# Mutations in a nanobody directed at a Chitinophagaceae lipocalin

The target was a lipocalin family protein from Chitinophagaceae, possibly a single domain of it, with the sequence: MKKMILSMVAFAALVYSCSKDDDKDSTNELIVGKWSMESQYRNVVTNNVGKRDTTKFPAGIQTWEFTSNGKAYIYVMTAGGAARDTGDYSISGSNVIIKQKALADTFKLVTISSSSLQAYKKLISSSTKYTEYWFNYKKQ

The starting binder was a nanobody (VHH) of 116 residues: QVQLQESGGGLVQAGGSLRLSCVASGRNLSRASEVWFRQAPGKERKFVAAIIGKKPMYAESVKGRFTISRDNAKNTVHLQMNSLKPEDTAVYYCHSWGPRGTLNYWGKGTQVTVSS

Predicted complex (target, then binder):
Amino acid sequence: MKKMILSMVAFAALVYSCSKDDDKDSTNELIVGKWSMESQYRNVVTNNVGKRDTTKFPAGIQTWEFTSNGKAYIYVMTAGGAARDTGDYSISGSNVIIKQKALADTFKLVTISSSSLQAYKKLISSSTKYTEYWFNYKKQ
Amino acid sequence: QVQLQESGGGLVQAGGSLRLSCVASGRNLSRASEVWFRQAPGKERKFVAAIIGKKPMYAESVKGRFTISRDNAKNTVHLQMNSLKPEDTAVYYCHSWGPRGTLNYWGKGTQVTVSS
Repeated sequence: MKKMILSMVAFAALVYSCSKDDDKDSTNELIVGKWSMESQYRNVVTNNVGKRDTTKFPAGIQTWEFTSNGKAYIYVMTAGGAARDTGDYSISGSNVIIKQKALADTFKLVTISSSSLQAYKKLISSSTKYTEYWFNYKKQ
Repeated sequence: QVQLQESGGGLVQAGGSLRLSCVASGRNLSRASEVWFRQAPGKERKFVAAIIGKKPMYAESVKGRFTISRDNAKNTVHLQMNSLKPEDTAVYYCHSWGPRGTLNYWGKGTQVTVSS
């Protein structure tokens, strides 16, 4: 954090933050933009035995968009045409949280760069079964 | 939620035709998209055809040979496959998006085998 609230300035020691132009590591800045789903890796684990598959998607079939003002859009191509869902997002550590009304989805950002993003989600079905998803996106 | 069932697969000689069907049932069908994918042995599952609104969309490898159509009254999508080639041999899957466009529903697939 490079900006300080005045009440603590005397002890803030001066973080004249070196807001260097190469702050490309900030997740909040990197995530902004449109991301096309490229592929999806799935691992279905039953009794500690995994079954894996990979799906490659055509460009544009599903897109995430994150705006600088905290909006999230999910675009999908459907039989009824292109559809868009709207929500808000926030970043908490390595997680992105996408909210729509009272519902929230949390994805772990396994990797993110200026050109690619991998998100992870684990769904638990029972004490012996869970499913892991890796969603691979490319910046548009 | 959504259940997808494919049918119409089988064994056919090169140059022949098959017609696949995908029937969607269950709840929350308003966002359903019955997109066709296929998976050859040892390969990734890859896009084949979709209807987006009223516009068909095809993978380059099948354009001109396959025709996709939709029967909205029956929540059914058909894939007419003509001029079949051995490289069309695969399990064909129907796909639909889950809620909010992040998870996927898949059918069990239907085997298509094209002999030379």

The site lay mostly on the target's strands. It included T54, T55, K56 and F57, followed by a loop bearing P58 and I61; a stretch from V76 through the turn at A79 and G80; and a hydrophobic patch containing W64, I74, I98 and F107. Polar residues such as Q40, Q62, D85 and D105 were interspersed. The nanobody met this surface with its three complementarity-determining regions (CDRs) and part of its framework.

All structures and outcomes here came from computation, not from measurements of binding. Each variant was built on, and compared with, the best design so far, termed the incumbent. Residues are numbered sequentially along each chain, without an antibody numbering scheme.

## S to N at position 33 and R to Y at position 100

Swapping in S to N at position 33 and R to Y at position 100 was predicted to leave a much weaker binder. In the starting design, S33 of CDR1 rested against the target's T78, while R100 of CDR3 lay along the target's L103 and formed a salt bridge with its D105. The variant could not be placed reliably. Tyrosine lacks the charge for that bridge, a plausible cost, but the asparagine may also have contributed.

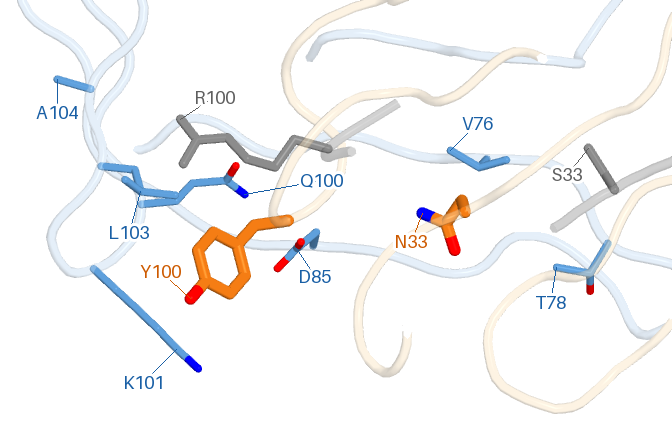
The binder's S33N and R100Y near target T78, D85 and L103, with old side chains in gray, new ones in orange and target residues in blue. Throughout, dashed lines are the polar contacts of just the one model drawn; only those that persist from model to model count as bonds in the text.

## A to G at position 32 and W to G at position 97

With A to G at position 32 and W to G at position 97, the binder was expected to bind far less tightly. A32 of CDR1 had only grazed the target's T78 and A79, whereas W97 of CDR3 had nestled among its M37, F57, I61, Q62 and V76. No dependable model of the complex emerged. Removing the large indole ring seemed the likelier cause, although neither mutation was tested alone.

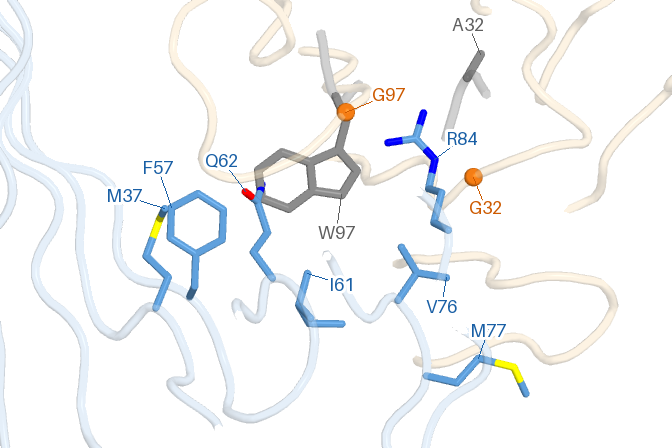
The binder's A32G and W97G with target M37, F57, I61, Q62 and V76.

## G to E at position 101

The computed binding call for G to E at position 101 was essentially no change, and the incumbent stayed. The backbone of G101 in CDR3 had hydrogen-bonded to the target's Q62; glutamate found no lasting partner. The binder's R31, S33 and E44 also lost contacts, while its I51, K54 and H95 reached the target's A79, G80 and F57, respectively. These exchanges may have cancelled out.

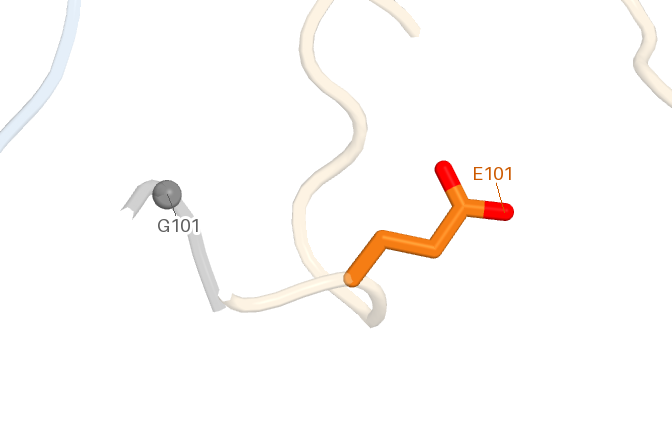
The binder's G101E, with the old binder laid onto the new pose and no target residue close enough to draw.

## R to P at position 100 and N to M at position 104

R to P at position 100 and N to M at position 104 were evaluated together, and the prediction was strongly unfavorable. These CDR3 residues had supplied the salt bridge to the target's D105 and a hydrogen bond to its Q40. The variant's placement was too uncertain to assign contacts. Neither replacement could readily reproduce those polar interactions, and proline may have distorted the loop, but the effects could not be separated.

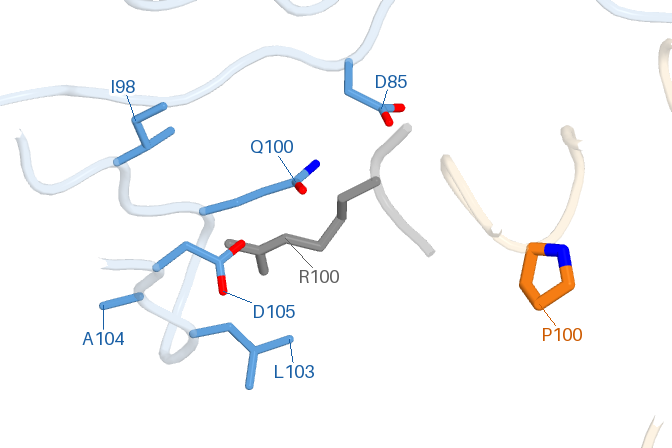
The binder's R100P near target Q100, L103 and D105, with the variant laid onto the earlier design's pose.

## T to E at position 102

Predicted binding with T to E at position 102 worsened sharply. In CDR3, T102 had sat against the target's aromatic W64 and F107, and the variant yielded no trustworthy pose. A carboxylate would probably be costly to bury in this hydrophobic patch, particularly with the target's acidic D105 nearby.

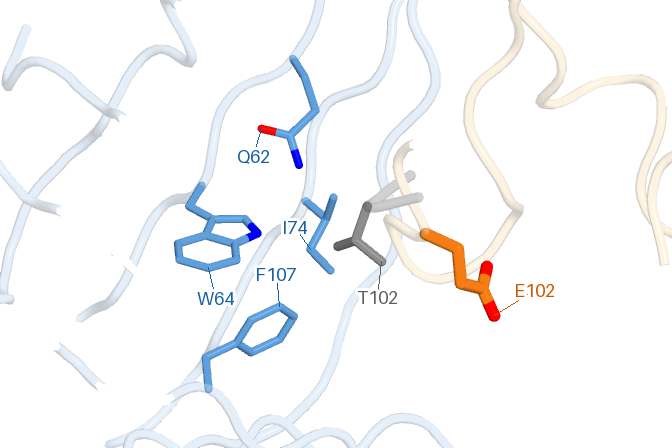
The binder's T102E with target Q62, W64, I74 and F107.

## S to I at position 33

Swapping in S to I at position 33 gave what was predicted to be a weaker binder. Serine had fitted against the target's T78, whereas isoleucine merely brushed its M77. The branched side chain may have been too bulky for this part of CDR1, and its added hydrophobic surface earned little contact.

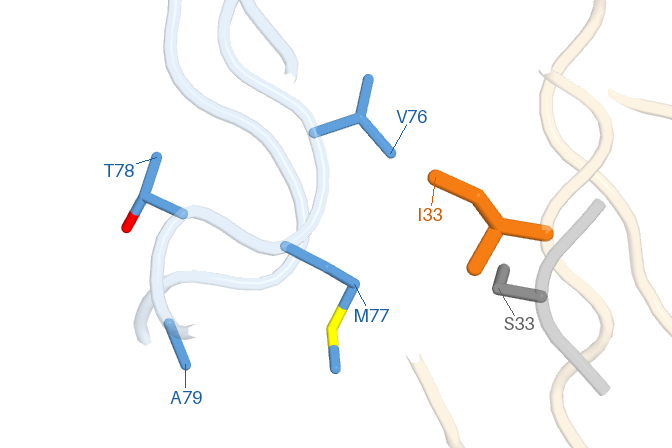
The binder's S33I beside target V76, M77, T78 and A79.

## A to E at position 32

With A to E at position 32, the binder was expected to bind less tightly. Where alanine had skimmed the target's T78 and A79, glutamate formed a salt bridge with its R84. The binder's R100 also took over the bridge to target D85 from R31, while its S33 and I52 lost touch with target T78 and G81, respectively. The new charge pair apparently did not repay the disturbance around it.

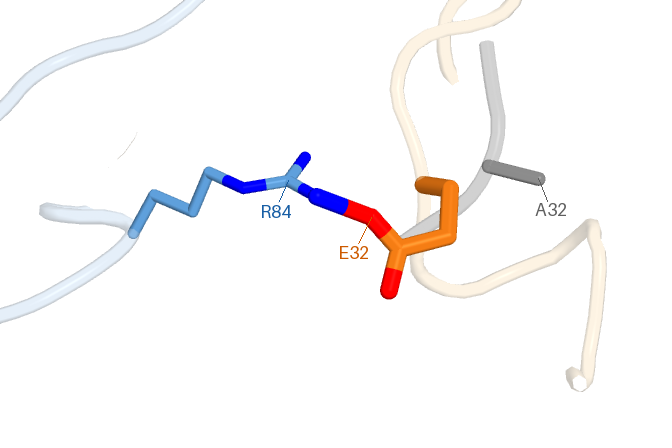
The binder's A32E and target R84.

## T to L at position 102

The computed binding call for T to L at position 102 was a gain, and this variant became the incumbent. Leucine kept threonine's contacts with the target's W64 and F107 and extended to its I74, I98 and D105. The longer, nonpolar side chain probably filled the patch more completely. Together with the glutamate result, this suggested that added size helped here only with suitable chemistry.

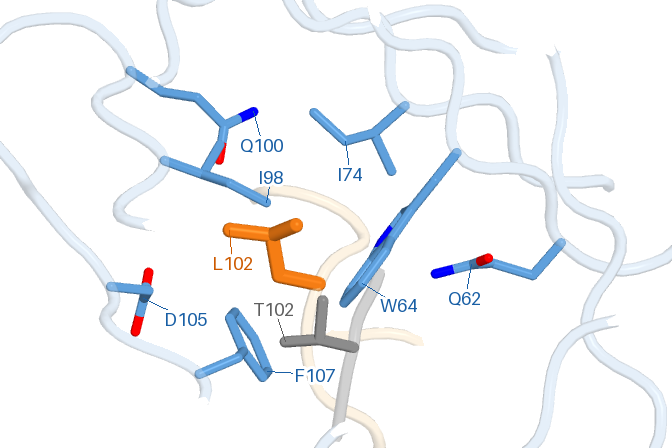
The binder's T102L among target W64, I74, I98, D105 and F107.

## L to E at position 103

L to E at position 103 was evaluated on this new background, and the prediction was unfavorable. The binder's L103 in CDR3 had leaned on the target's L123, but glutamate made no persistent contact. The binder's R45 and W97 also drew away from target T55 and I61, respectively. Lost packing, an unpaired negative charge, or both could have been responsible.

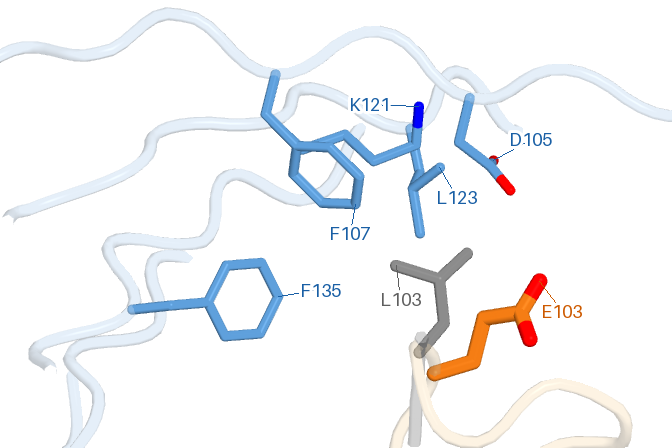
The binder's L103E near target D105, F107, K121, L123 and F135.

## G to L at position 53

Modelled binding with G to L at position 53 worsened greatly. G53 of CDR2 had formed backbone-to-backbone hydrogen bonds with the target's T78 and A79; leucine instead pressed against its M77. Although the binder's I52 gained target I61, its R45 lost contact with target T55 and a backbone bond to K56. The bulky side chain may have prevented the close approach that backbone pairing requires.

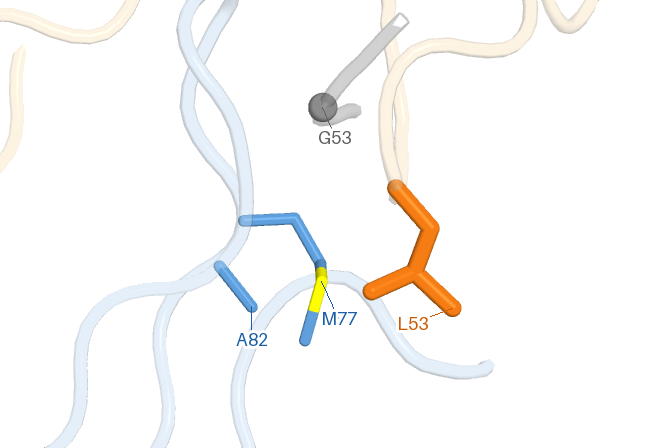
The binder's G53L near target M77 and A82, with the old binder laid onto the new pose.

## R to D at position 31 and M to K at position 57

Swapping in R to D at position 31 and M to K at position 57 was predicted to make a stronger binder, and both mutations were carried forward. R31 of CDR1 had touched the target's A83 and formed a salt bridge with its D85, whereas aspartate only grazed its T78. At position 57 in CDR2, neither the incumbent's methionine nor the new lysine held a stable contact. The contacts did not explain the gain, though the D85 bridge was evidently dispensable.

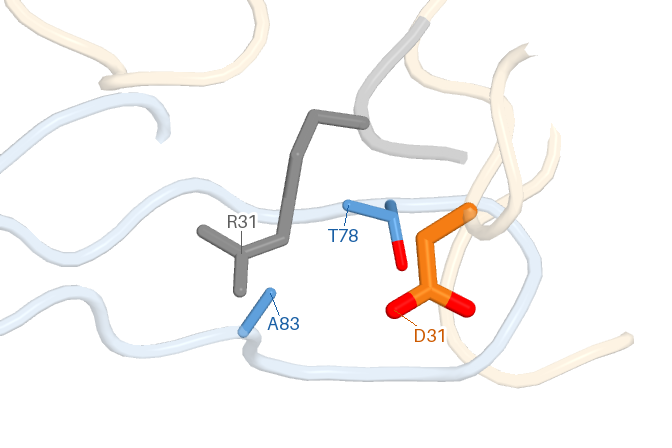
The binder's R31D near target T78 and A83, with the old binder laid onto the new pose.

## I to L at position 52 and L to Q at position 103

With I to L at position 52 and L to Q at position 103, the binder was expected to bind more tightly, and the variant became the incumbent. In CDR2, L52 retained isoleucine's contact with the target's M77 and added its P58. The binder's S33 reached target I61 and its V35 reached both P58 and I61, although W97 lost target V76. Glutamine at 103 gave up leucine's contacts with the target's F107, K121 and L123 without replacing them.

Closer packing around the target's P58 loop may have outweighed these losses, but neither mutation could be credited alone. The tolerance of glutamine hinted that charge had contributed to the earlier result with glutamate at 103.

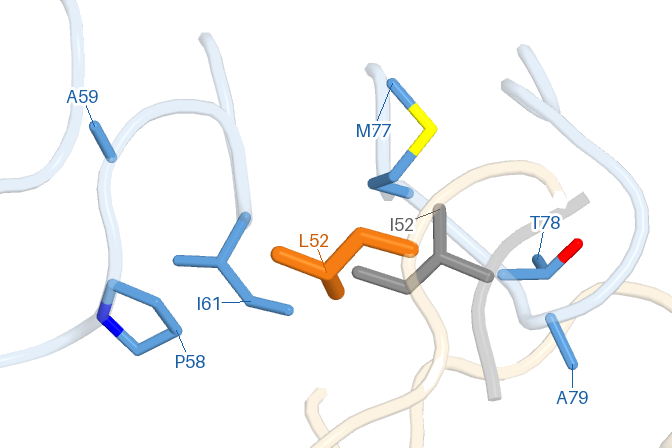
The binder's I52L with target P58, I61 and M77.

## G to D at position 53 and L to G at position 102

The computed binding call for G to D at position 53 with L to G at position 102 was about no change, so the incumbent was retained. D53 preserved the backbone bond to the target's T78 and touched its G81. G102 surrendered leucine's broad packing and only skimmed the target's Q62, I74 and V76. The binder's W97, N104 and W106 gained contacts with target V76, F135 and Q40, respectively, while its V35 left the P58 loop and its R100 lost a backbone hydrogen bond to target Q100. Compensation was possible, and the result showed that leucine at 102 was not indispensable in this combination.

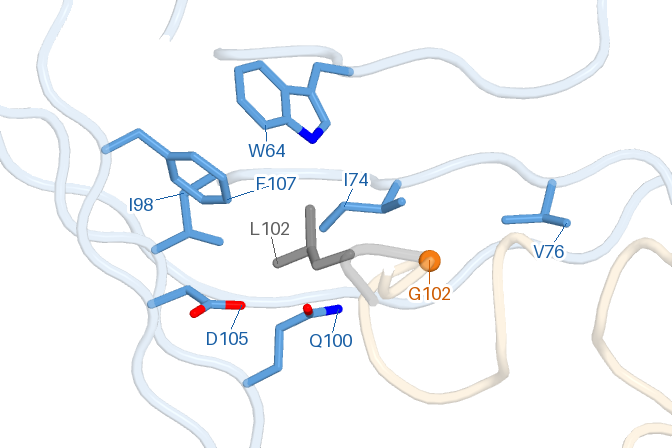
The binder's L102G with target W64, I74, V76, I98 and F107.

## G to E at position 53

G to E at position 53 was evaluated alone, and the prediction was strongly unfavorable. Glutamate kept the backbone bond to the target's T78 and lay against its M77. The binder's W97 regained target V76, but its S33 lost target I61, and both V35 and L52 lost target P58. Leucine and glutamate at 53 had each met M77 and fared poorly, whereas the shorter aspartate was tolerated alongside another mutation. Bulk therefore seemed a better explanation than charge.

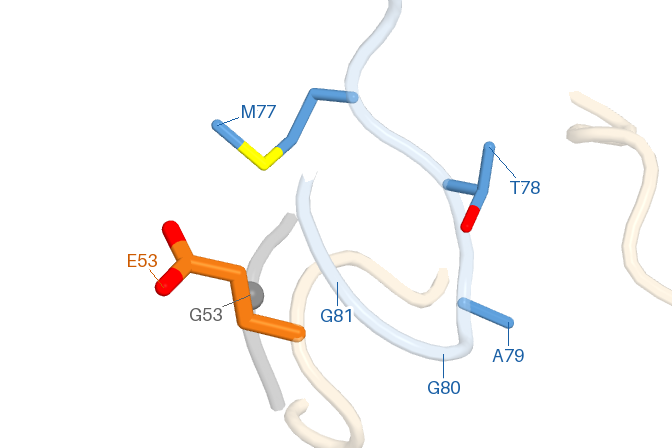
The binder's G53E beside target M77, T78, A79, G80 and G81.

## L to H at position 52

Predicted binding with L to H at position 52 worsened substantially. Histidine still met the target's M77 but no longer reached its P58, and the binder shifted. Its W97 and R100 gained target V76 and D85, while its S33, V35 and I51 lost target I61, P58 and A79, respectively. A flat, polar ring probably suited this nonpolar surface less well than either isoleucine or leucine.

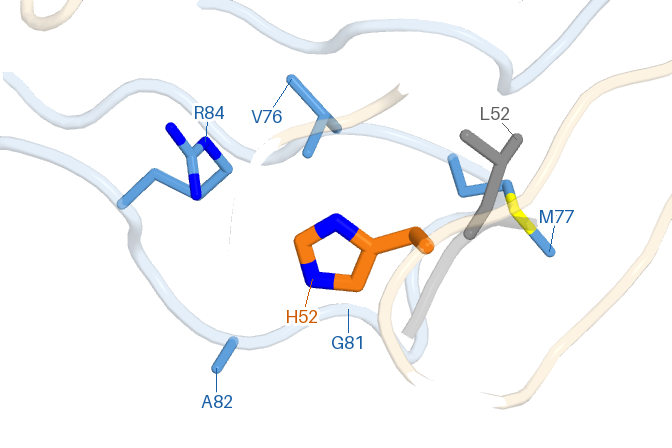
The binder's L52H near target V76, M77 and G81, with the old binder laid onto the new pose.

## The final design and what the target favored

The best design overall combined R to D at position 31, I to L at position 52, M to K at position 57, T to L at position 102 and L to Q at position 103. Its modelled interface was confident, and it was predicted to bind far better than the starting nanobody.

Its sequence was: QVQLQESGGGLVQAGGSLRLSCVASGRNLSDASEVWFRQAPGKERKFVAAILGKKPKYAESVKGRFTISRDNAKNTVHLQMNSLKPEDTAVYYCHSWGPRGLQNYWGKGTQVTVSS

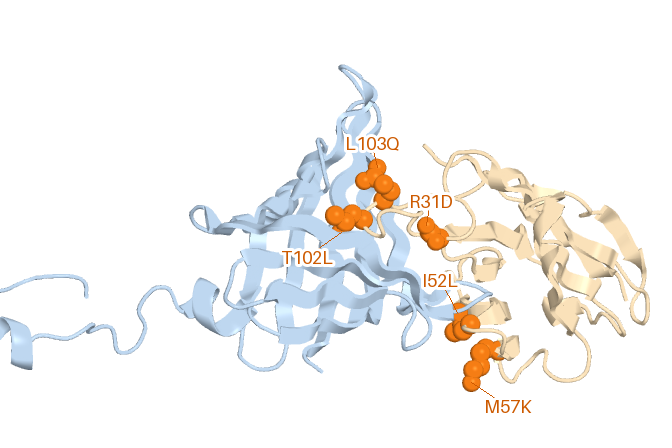
The whole final complex, with the target in pale blue, the binder in pale orange and side chains that differ from the start as orange spheres.

The predictions favored nonpolar packing in two regions of the target. Its W64, I74, I98 and F107 patch suited leucine at binder position 102, the only mutation to give a gain by itself. Its surface around F57, P58, I61 and M77 was covered by an aliphatic residue at binder position 52, together with V35, W97 and the framework's F37 and F47. The binder's R100 and N104 added polar links to target D105 and Q40. These two residues and W97 appeared worth keeping, although each was changed only in paired mutations.

The predictions also favored small residues at binder positions 33 and 53, with G53 pairing through its backbone with target T78. They disfavored isoleucine at 33, leucine or glutamate at 53, histidine at 52, and glutamate at 32, 102 or 103. Salt bridges alone were a poor guide: one was gained in a variant predicted to be weaker, and another was lost in a variant predicted to be stronger.